# Design review: an antibody Fv against ribosome-binding factor A

The target was bacterial ribosome-binding factor A, which helps the small ribosomal subunit mature. The site combined its highly charged N-terminal helix with neighbouring loops.

Target sequence: MPGYRLDRLTEDIKRELSDIVRGLKDPRISGLVSIVRVDVSNDLSYAKVYVSAVGGDTAQAVEGLKSAAGFARKTLSARLHVRKTPELRFVADDSMEHSAHIAHLLQDIKKDEEHGQI

Starting Fv: VH: EVQLVQSGAEVKKPGASVKVSCKASGYTFTDYQIHWVRQAPGQGLEWIGGIDPFYGFTYYRRKFQGRVTMTADTSTSTVYMELSSLRSEDTAVYYCARGPTGWLTGDDGLAYWGQGTLVTVSS VL: DVQVTQSPSSLSASVGDRVTITCRSSQSLTDLIGYTDLSWYLHKPGKAPQLLIYDASNRASGVPDRFSGSGSGTDFTLTISSLQPEDFATYYCLQSYDFPYTFGQGTKVEIK

Computed backbone of the complex, before any changes:
């Protein structure tokens, strides 16, 4: 299984999807929407696309992106010169929210004393 | 016409470094990997490593890890391979070759090769 | 690492002979999108290697019809149907399925 060959595909997907998402007009896609990570399945059937919406509702952005997934895949396929384009599965990235939540809890603990899930 | 033109022959002493260039023309430089292959006297072909010039990803055979560095200059469409801590067994002809862009772009193998660069390591 | 083993290491042949060289991989070379990542090269001293066959069976541009490749999975064959004077060289298979890329040890085809 040539995982290193997926390095190029993964970065191409991330780069092109970032541009495609910036052009989407769905009002659910609000704030600064960024593609945090792309995980391509070992059989190329799907790619998990982790997104975050800074200054917006990440869950709503994910719903808007899900409704545009077919368009995004088609546009991606036309821009990438590949034999097979994986299906796009948009998911919320909770790594920044998770980190902020942990930091908030730690701060609450200090005040009381006194600082996703996977 | 796709061409890969390499720098000239080098004579080095053990412990030195050598930097071989490979200038590409006739195609979109960043669409294809460049791979390096050598042949020591009396030996077969040996893959050293490769580079993706668009993202700068590098891939090295384990025996060269730590001694080889591959870089790409997109403004001149040139790849460089630097091999350090040279030994007499590094005496070889070094080739660059345009690699496939991976199986995802319908590659045709290593179809285009540089002319080769003889590196001689002797005391 | 994926290994490939060529057979024979050398052979002697005359002009007009049919020559067969085999390459065996330690694992299947069929990739996720259906290509077989096995290629064959001709190499003469003082010259760069020349691609003969890619994707196990496709002749490279400009390669004469007397060269053919076959096989799938782990067992591959290069055939030269009628050996010509310019075909005396060393032949290599290459697996490009996974890094590190690995060449077979070579098959030297010599004049009988």
């Amino acid at each position: 299984m040539p995982g290193y060959r997926l390095d190029r595909l993964t970065e191409d997907i991330k780069r092109e999807l970032s541009d495609i998402v910036r052009g989407l007009k769905d009002p659910r896609i609000s704030g600064l929407v960024s593609i945090v990570r792309v995980d391509v399945s070992n059989d190329l059937s799907y790619a998990k696309v982790y997104v975050s919406a800074v200054g917006g509702d990440t869950a709503q952005a994910v719903e808007g992106l899900k409704s545009a997934a077919g368009f995004a895949r088609k546009t991606l396929s036309a821009r990438l010169h590949v034999r097979k384009t994986p299906e796009l599965r948009f998911v919320a990235d909770d790594s920044m929210e998770h980190s902020a939540h942990i930091a908030h809890l730690l701060q609450d603990i200090k005040k009381d004393e006194e600082h996703g899930q996977i | 016409e796709v061409q890969l033109v390499q720098s000239g022959a080098e004579v080095k002493k053990p412990g030195a470094s050598v930097k071989v260039s490979c200038k590409a023309s006739g195609y979109t430089f960043t669409d294809y990997q460049i791979h390096w292959v050598r042949q020591a006297p009396g030996q077969g072909l040996e893959w050293i490593g490769g580079i993706d010039p668009f993202y700068g990803f590098t891939y090295y055979r384990r025996k060269f890890q730590g001694r080889v560095t591959m870089t790409a200059d997109t403004s001149t469409s040139t790849v460089y391979m630097e091999l350090s801590s040279l030994r007499s067994e590094d005496t070889a002809v070094y080739y660059c070759a345009r690699g496939p862009t991976g199986w995802l772009t319908g590659d045709d193998g290593l179809a285009y090769w540089g002319q080769g660069t003889l590196v001689t390591v002797s005391s | 690492d994926v290994q490939v083993t060529q057979s024979p290491s050398s052979l002697s042949a005359s002009v007009g002979d049919r020559v067969t060289i085999t390459c065996r991989s330690s694992q299947s070379l069929t990739d996720l999108i259906g290509y077989t990542d096995l290629s064959w090269y001709l190499h003469k001293p003082g010259k760069a290697p020349q691609l003969l066959i890619y994707d196990a069976s496709n002749r490279a541009s400009g390669v004469p019809d007397r060269f053919s490749g076959s096989g799938s999975g782990t067992d591959f064959t290069l055939t030269i149907s009628s050996l010509q004077p310019e075909d005396f060289a060393t032949y290599y298979c290459l697996q490009s399925y996974d890094f590190p890329y690995t060449f077979g040890q070579g098959t030297k085809v010599e004049i009988k």

Numbering is sequential along each chain, with no antibody scheme. Binder residues are labelled VH or VL, and unlabelled residues belong to the target. All structures and binding changes here were predicted by computation, not observed.

In the starting design, the first baseline, VH CDR2 lay along the helix from Asp7 to Arg15. VH Asp52 formed a salt bridge with Arg8, while VL Asp31 and VL Asp37 paired with Arg5.

## 1. VH Q33M/VL F99M

This mutant's predicted grip on the target was tighter than before, and it became the baseline. Neither glutamine nor methionine at VH 33, in CDR1, made a steady contact. In CDR3, VL Met99 packed against Tyr4 as phenylalanine had. Flexible methionine may have fitted that ring better, but the contacts did not explain the gain.

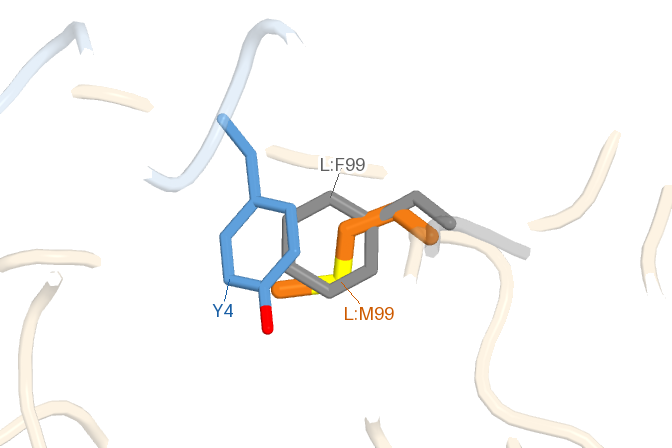
VL F99M beside Tyr4, with the old side chain in gray, the new one in orange and target residues in blue. The close-ups each come from a single predicted structure, whose polar contacts are dashed; some don't hold up in repeat predictions, and the text doesn't count them.

## 2. VL Y35D/Y97M

The computed outcome was a complex of about unchanged stability, so the baseline stayed. VL Asp35, in CDR1, exchanged tyrosine's packing and hydrogen bond with Arg83 for a salt bridge. VL Met97, in CDR3, gave up packing against Pro2 and only grazed Arg5. Gains and losses may have cancelled.

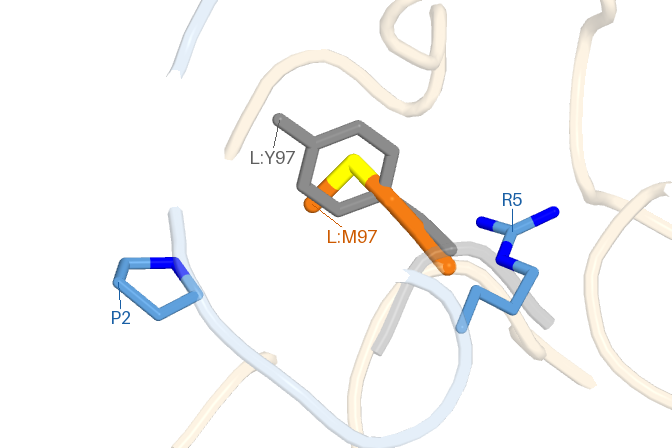
VL Y97M with target Pro2 and Arg5.

## 3. VH Y55R/VL M99I

By prediction, these replacements left the Fv binding far less tightly, and they were dropped. VH Tyr55, in CDR2, had covered Arg8, Glu11 and Asp12 and hydrogen-bonded to the last two, while VL Met99 had met Tyr4. The mutant could not be placed reliably, so its contacts were unknown. Losing that well-connected tyrosine was a plausible cause, though VL Ile99 could have contributed.

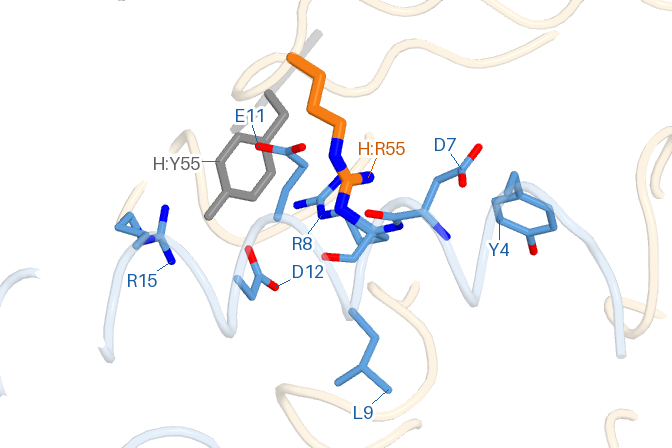
VH Y55R with the target helix, including Arg8, Glu11 and Asp12.

## 4. VH G106R/VL I33L

With this pair made, binding was expected to be comparable, and neither was kept. VH 106, in CDR3, had no lasting contact as glycine or arginine. In CDR1, VL Leu33 kept isoleucine's contact with Lys84 but touched Leu44 instead of Arg83, apparently an even trade between similar side chains.

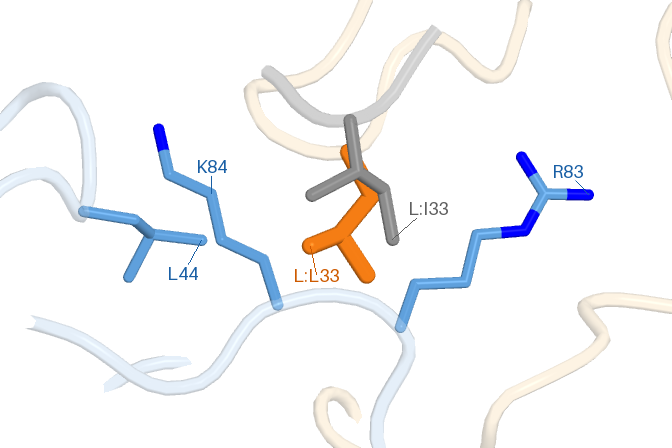
VL I33L with target Leu44, Arg83 and Lys84.

## 5. VL L32A/Y101F

This mutant's modelled grip was tighter, and both replacements entered the baseline. In CDR1, VL Leu32 had touched Met1, Asp43 and Leu44, whereas alanine packed only against Met1. Removing the hydroxyl at VL 101, in CDR3, turned a hydrogen bond to Tyr4 into packing.

Elsewhere, VH Trp103 gained contact with Leu6, and both it and VH Gly106 formed backbone hydrogen bonds to Arg83, which lost its bond to VL Tyr35. The smaller side chains may have let VH CDR3 settle better, but neither could be credited alone.

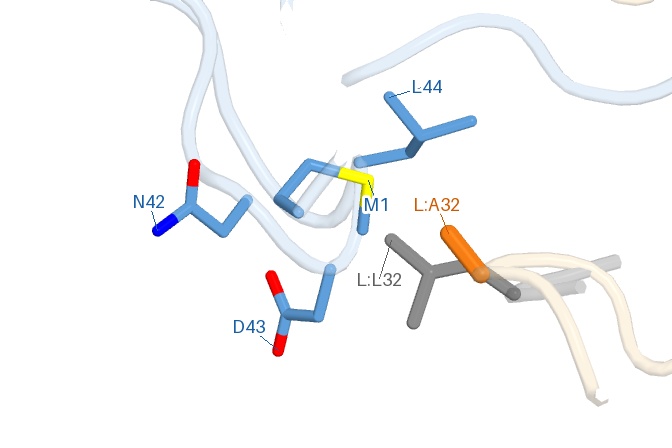
VL L32A with target Met1, Asn42, Asp43 and Leu44.

## 6. VH L104D/VL Y97F

The predicted outcome was little change in the complex, and the baseline stood. VH Leu104, in CDR3, had packed against Val82 and bonded through its backbone to Arg83; aspartate merely brushed that loop. The salt bridge from VH Asp108 to Arg83 also disappeared, while VL Phe97 preserved the Pro2 contact. Why the losses cost so little was unclear.

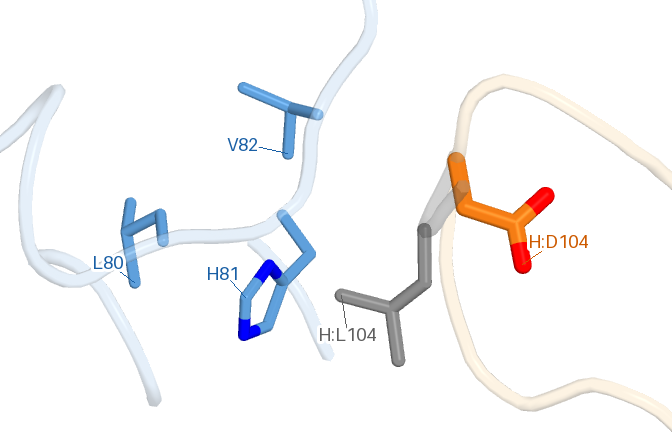
VH L104D with target Leu80, His81 and Val82.

## 7. VH F54R/VL S96D

These replacements were predicted to leave the Fv binding more tightly, and both were carried forward. VH Phe54, in CDR2, had rested against Arg15. Arginine instead packed against Arg8 and formed a salt bridge with Asp12, despite the nearby positive charges of Arg8 and Arg15.

VL Asp96, in CDR3, kept serine's backbone hydrogen bonds to Tyr4 and Arg5 and added a salt bridge to Arg5. Better charge pairing with the helix probably helped, through either replacement or both.

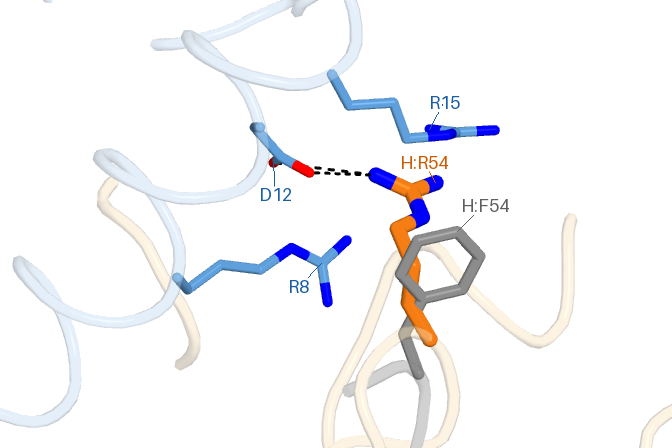
VH F54R with target Arg8, Asp12 and Arg15.

## 8. VH R54Y/T105V

With these made, computed binding was comparable, so the baseline held. VH Tyr54 gave up the Asp12 salt bridge but removed the crowding of like charges, packed against Arg8 and Arg15, and hydrogen-bonded to Arg15. VH Val105, in CDR3, kept the backbone-to-backbone bond with His81 and exchanged a second hydrogen bond for packing from His81 to Arg83. These trades seemed to balance.

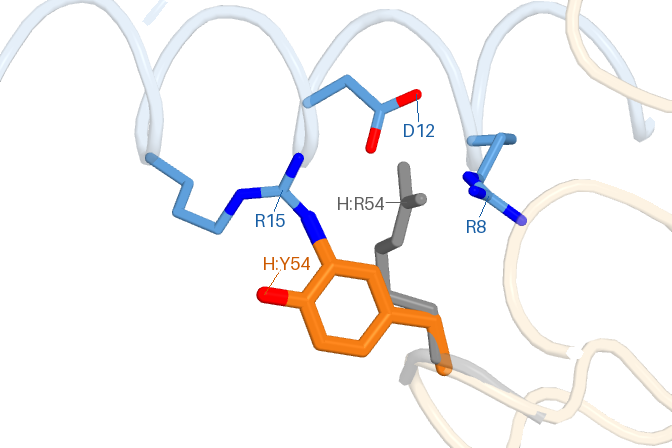
VH R54Y with target Arg8, Asp12 and Arg15.

## 9. VH Y32Q/G102D

This mutant's predicted grip was far looser, and it was discarded. VH 32, in CDR1, only grazed Arg8 before and after. In CDR3, VH Gly102 had lightly touched Arg5, Arg8 and Val82, whereas aspartate packed against Arg5. VH Trp103 lost Leu9 while VH Leu104 picked up Leu9, Leu44 and Val82. This rearrangement suggested that the loop needed glycine's small size or flexibility, although the two replacements were not separated.

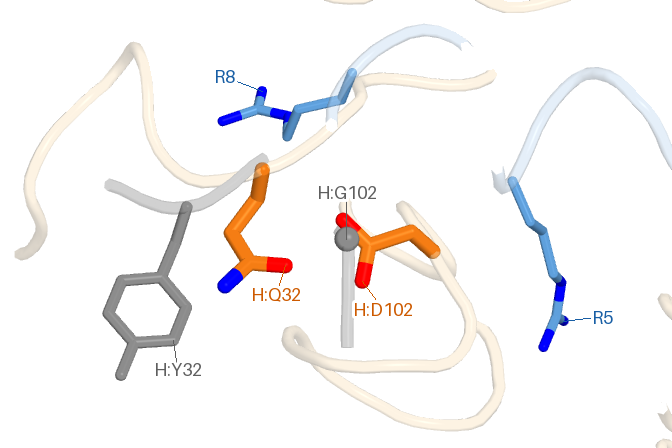
VH Y32Q/G102D with target Arg5 and Arg8.

## 10. VH P100L/T101K

The modelled outcome was a destabilized complex, and this CDR3 pair was not kept. VH Leu100 met Tyr4 as proline had, but VH Lys101 lost threonine's packing against Arg8 and found no steady partner. Repulsion from Arg8 or the loss of proline's rigidity could have been responsible.

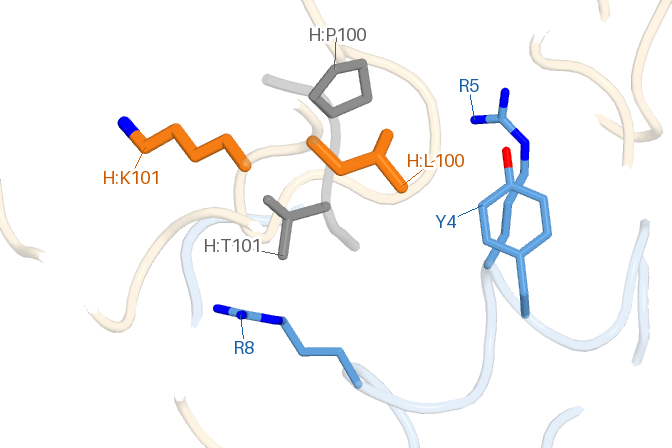
VH P100L/T101K with target Tyr4, Arg5 and Arg8.

## 11. VH R54I/T101S

By computation, this pair left the Fv binding less tightly, so the baseline remained. VH Ile54 still packed against Arg8 but could not pair with Asp12. VH Ser101, lacking threonine's methyl group, only skimmed Arg8 and Tyr4. Either the lost polar contact or the thinner packing may have mattered.

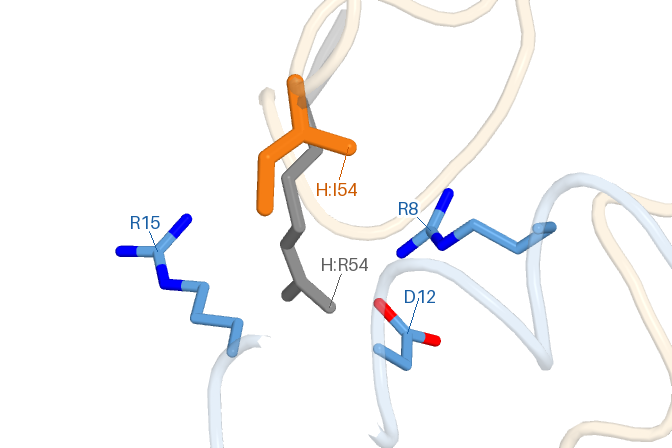
VH R54I with target Arg8, Asp12 and Arg15.

## 12. VH T105L/VL A32K

With these replacements, binding was expected to be poorer, and neither was retained. VH Leu105 kept the backbone-to-backbone bond with His81, lost threonine's other bond and packed against Arg83. VL Lys32 pressed against Asn42, where alanine had scarcely touched the loop. VH Trp103 also lost Leu6, so added bulk may have disturbed the fit nearby.

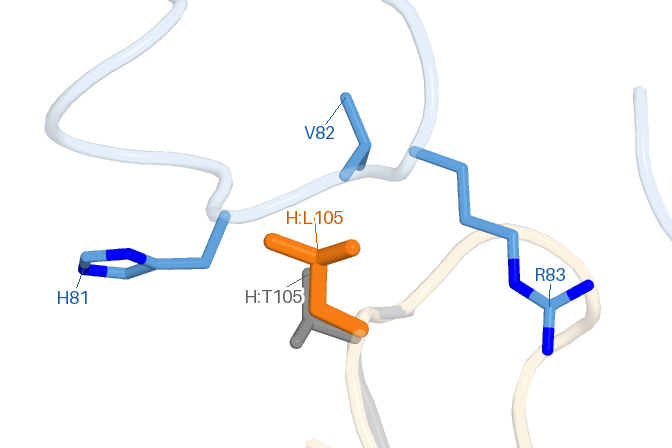
VH T105L with target His81, Val82 and Arg83.

## 13. VH F57N/VL D98W

This mutant's computed grip was much looser, and it was set aside. VH Phe57, in CDR2, had lain across Asp7 and Glu11, whereas asparagine hardly reached Asp7. In CDR3, VL Asp98 had brushed Pro2, Gly3 and Tyr4, and tryptophan made no stable contact. Losing the aromatic cover on the helix seemed the likelier cause, though it was not isolated.

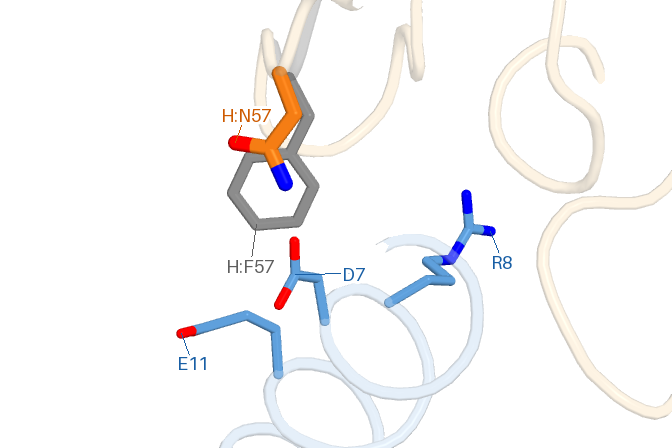
VH F57N with target Asp7, Arg8 and Glu11.

## 14. VH T101I/VL A32D

The predicted outcome was a less stable complex, and the baseline was retained. VH Ile101 preserved packing against Arg8. VL Asp32 packed against Asn42 and Asp43, which alanine had only grazed, and may have suffered from Asp43's like charge. Backbone hydrogen bonds from VH Asp31 to Arg8 and VH Asp107 to Arg83 were also lost.

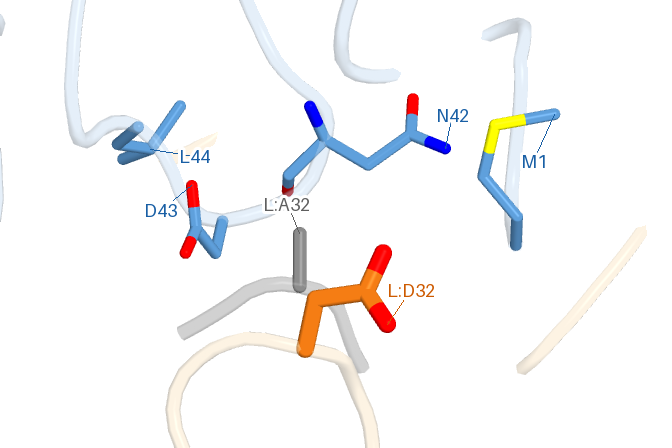
VL A32D with target Met1, Asn42, Asp43 and Leu44.

## 15. VH D31Y/VL Y97V

This pair was predicted to leave the Fv binding about as tightly, and it was not adopted. VH 31, in CDR1, kept its bond to Arg8, presumably because that bond used the backbone. VL Val97 lost the Pro2 packing and lightly touched Tyr4 and Arg5, again suggesting that Pro2 contributed little.

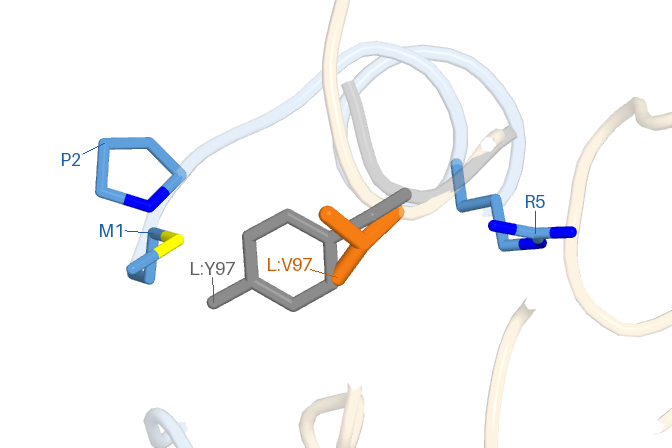
VL Y97V with target Met1, Pro2 and Arg5.

## The final design

Mutant 7 was the best overall, carrying VH Q33M/F54R and VL L32A/S96D/F99M/Y101F. Its predicted binding was far better than the starting design's, with moderate confidence in the modelled interface.

Final Fv: VH: EVQLVQSGAEVKKPGASVKVSCKASGYTFTDYMIHWVRQAPGQGLEWIGGIDPRYGFTYYRRKFQGRVTMTADTSTSTVYMELSSLRSEDTAVYYCARGPTGWLTGDDGLAYWGQGTLVTVSS VL: DVQVTQSPSSLSASVGDRVTITCRSSQSLTDAIGYTDLSWYLHKPGKAPQLLIYDASNRASGVPDRFSGSGSGTDFTLTISSLQPEDFATYYCLQDYDMPFTFGQGTKVEIK

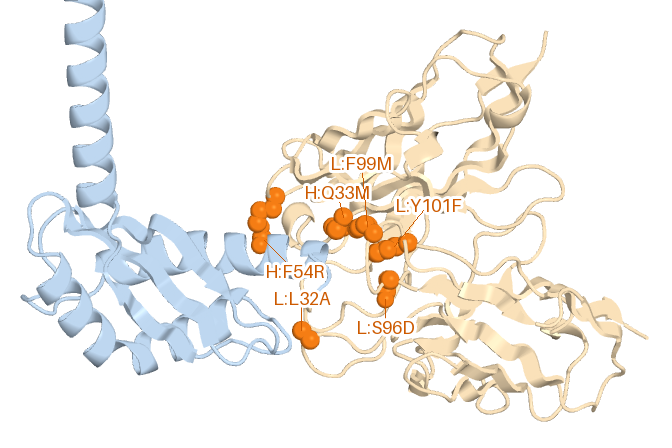
The final complex, with the target in pale blue, the Fv in pale orange and side chains that differ from the start as orange spheres.

## What the target wanted

The predictions favored acidic partners for the target's arginines: VL Asp37 and VL Asp96 for Arg5, VH Asp52 for Arg8, and VH Asp108 and VL Asp55 for Arg83. Aromatic VH Tyr55 and VH Phe57 covered the helix, and VH Trp103 spanned Arg5, Leu6, Leu9, Leu44 and Arg83. Tyr4 suited largely nonpolar neighbours, namely VH Met33, VH Tyr59, VH Pro100, VL Met99 and VL Phe101.

They also favored a side chain capable of polar contacts at VH 54 (arginine or tyrosine), a small one at VL 32, and the original Pro-Thr-Gly at VH 100 to 102. VL 97 tolerated several hydrophobic residues.

The changes most worth avoiding were removal of the ring at VH 55 or VH 57 and aspartate at VH 102, followed by charged residues at VL 32 and replacement of VH Thr101. Because every mutant carried two replacements, these single-position preferences remained inferences.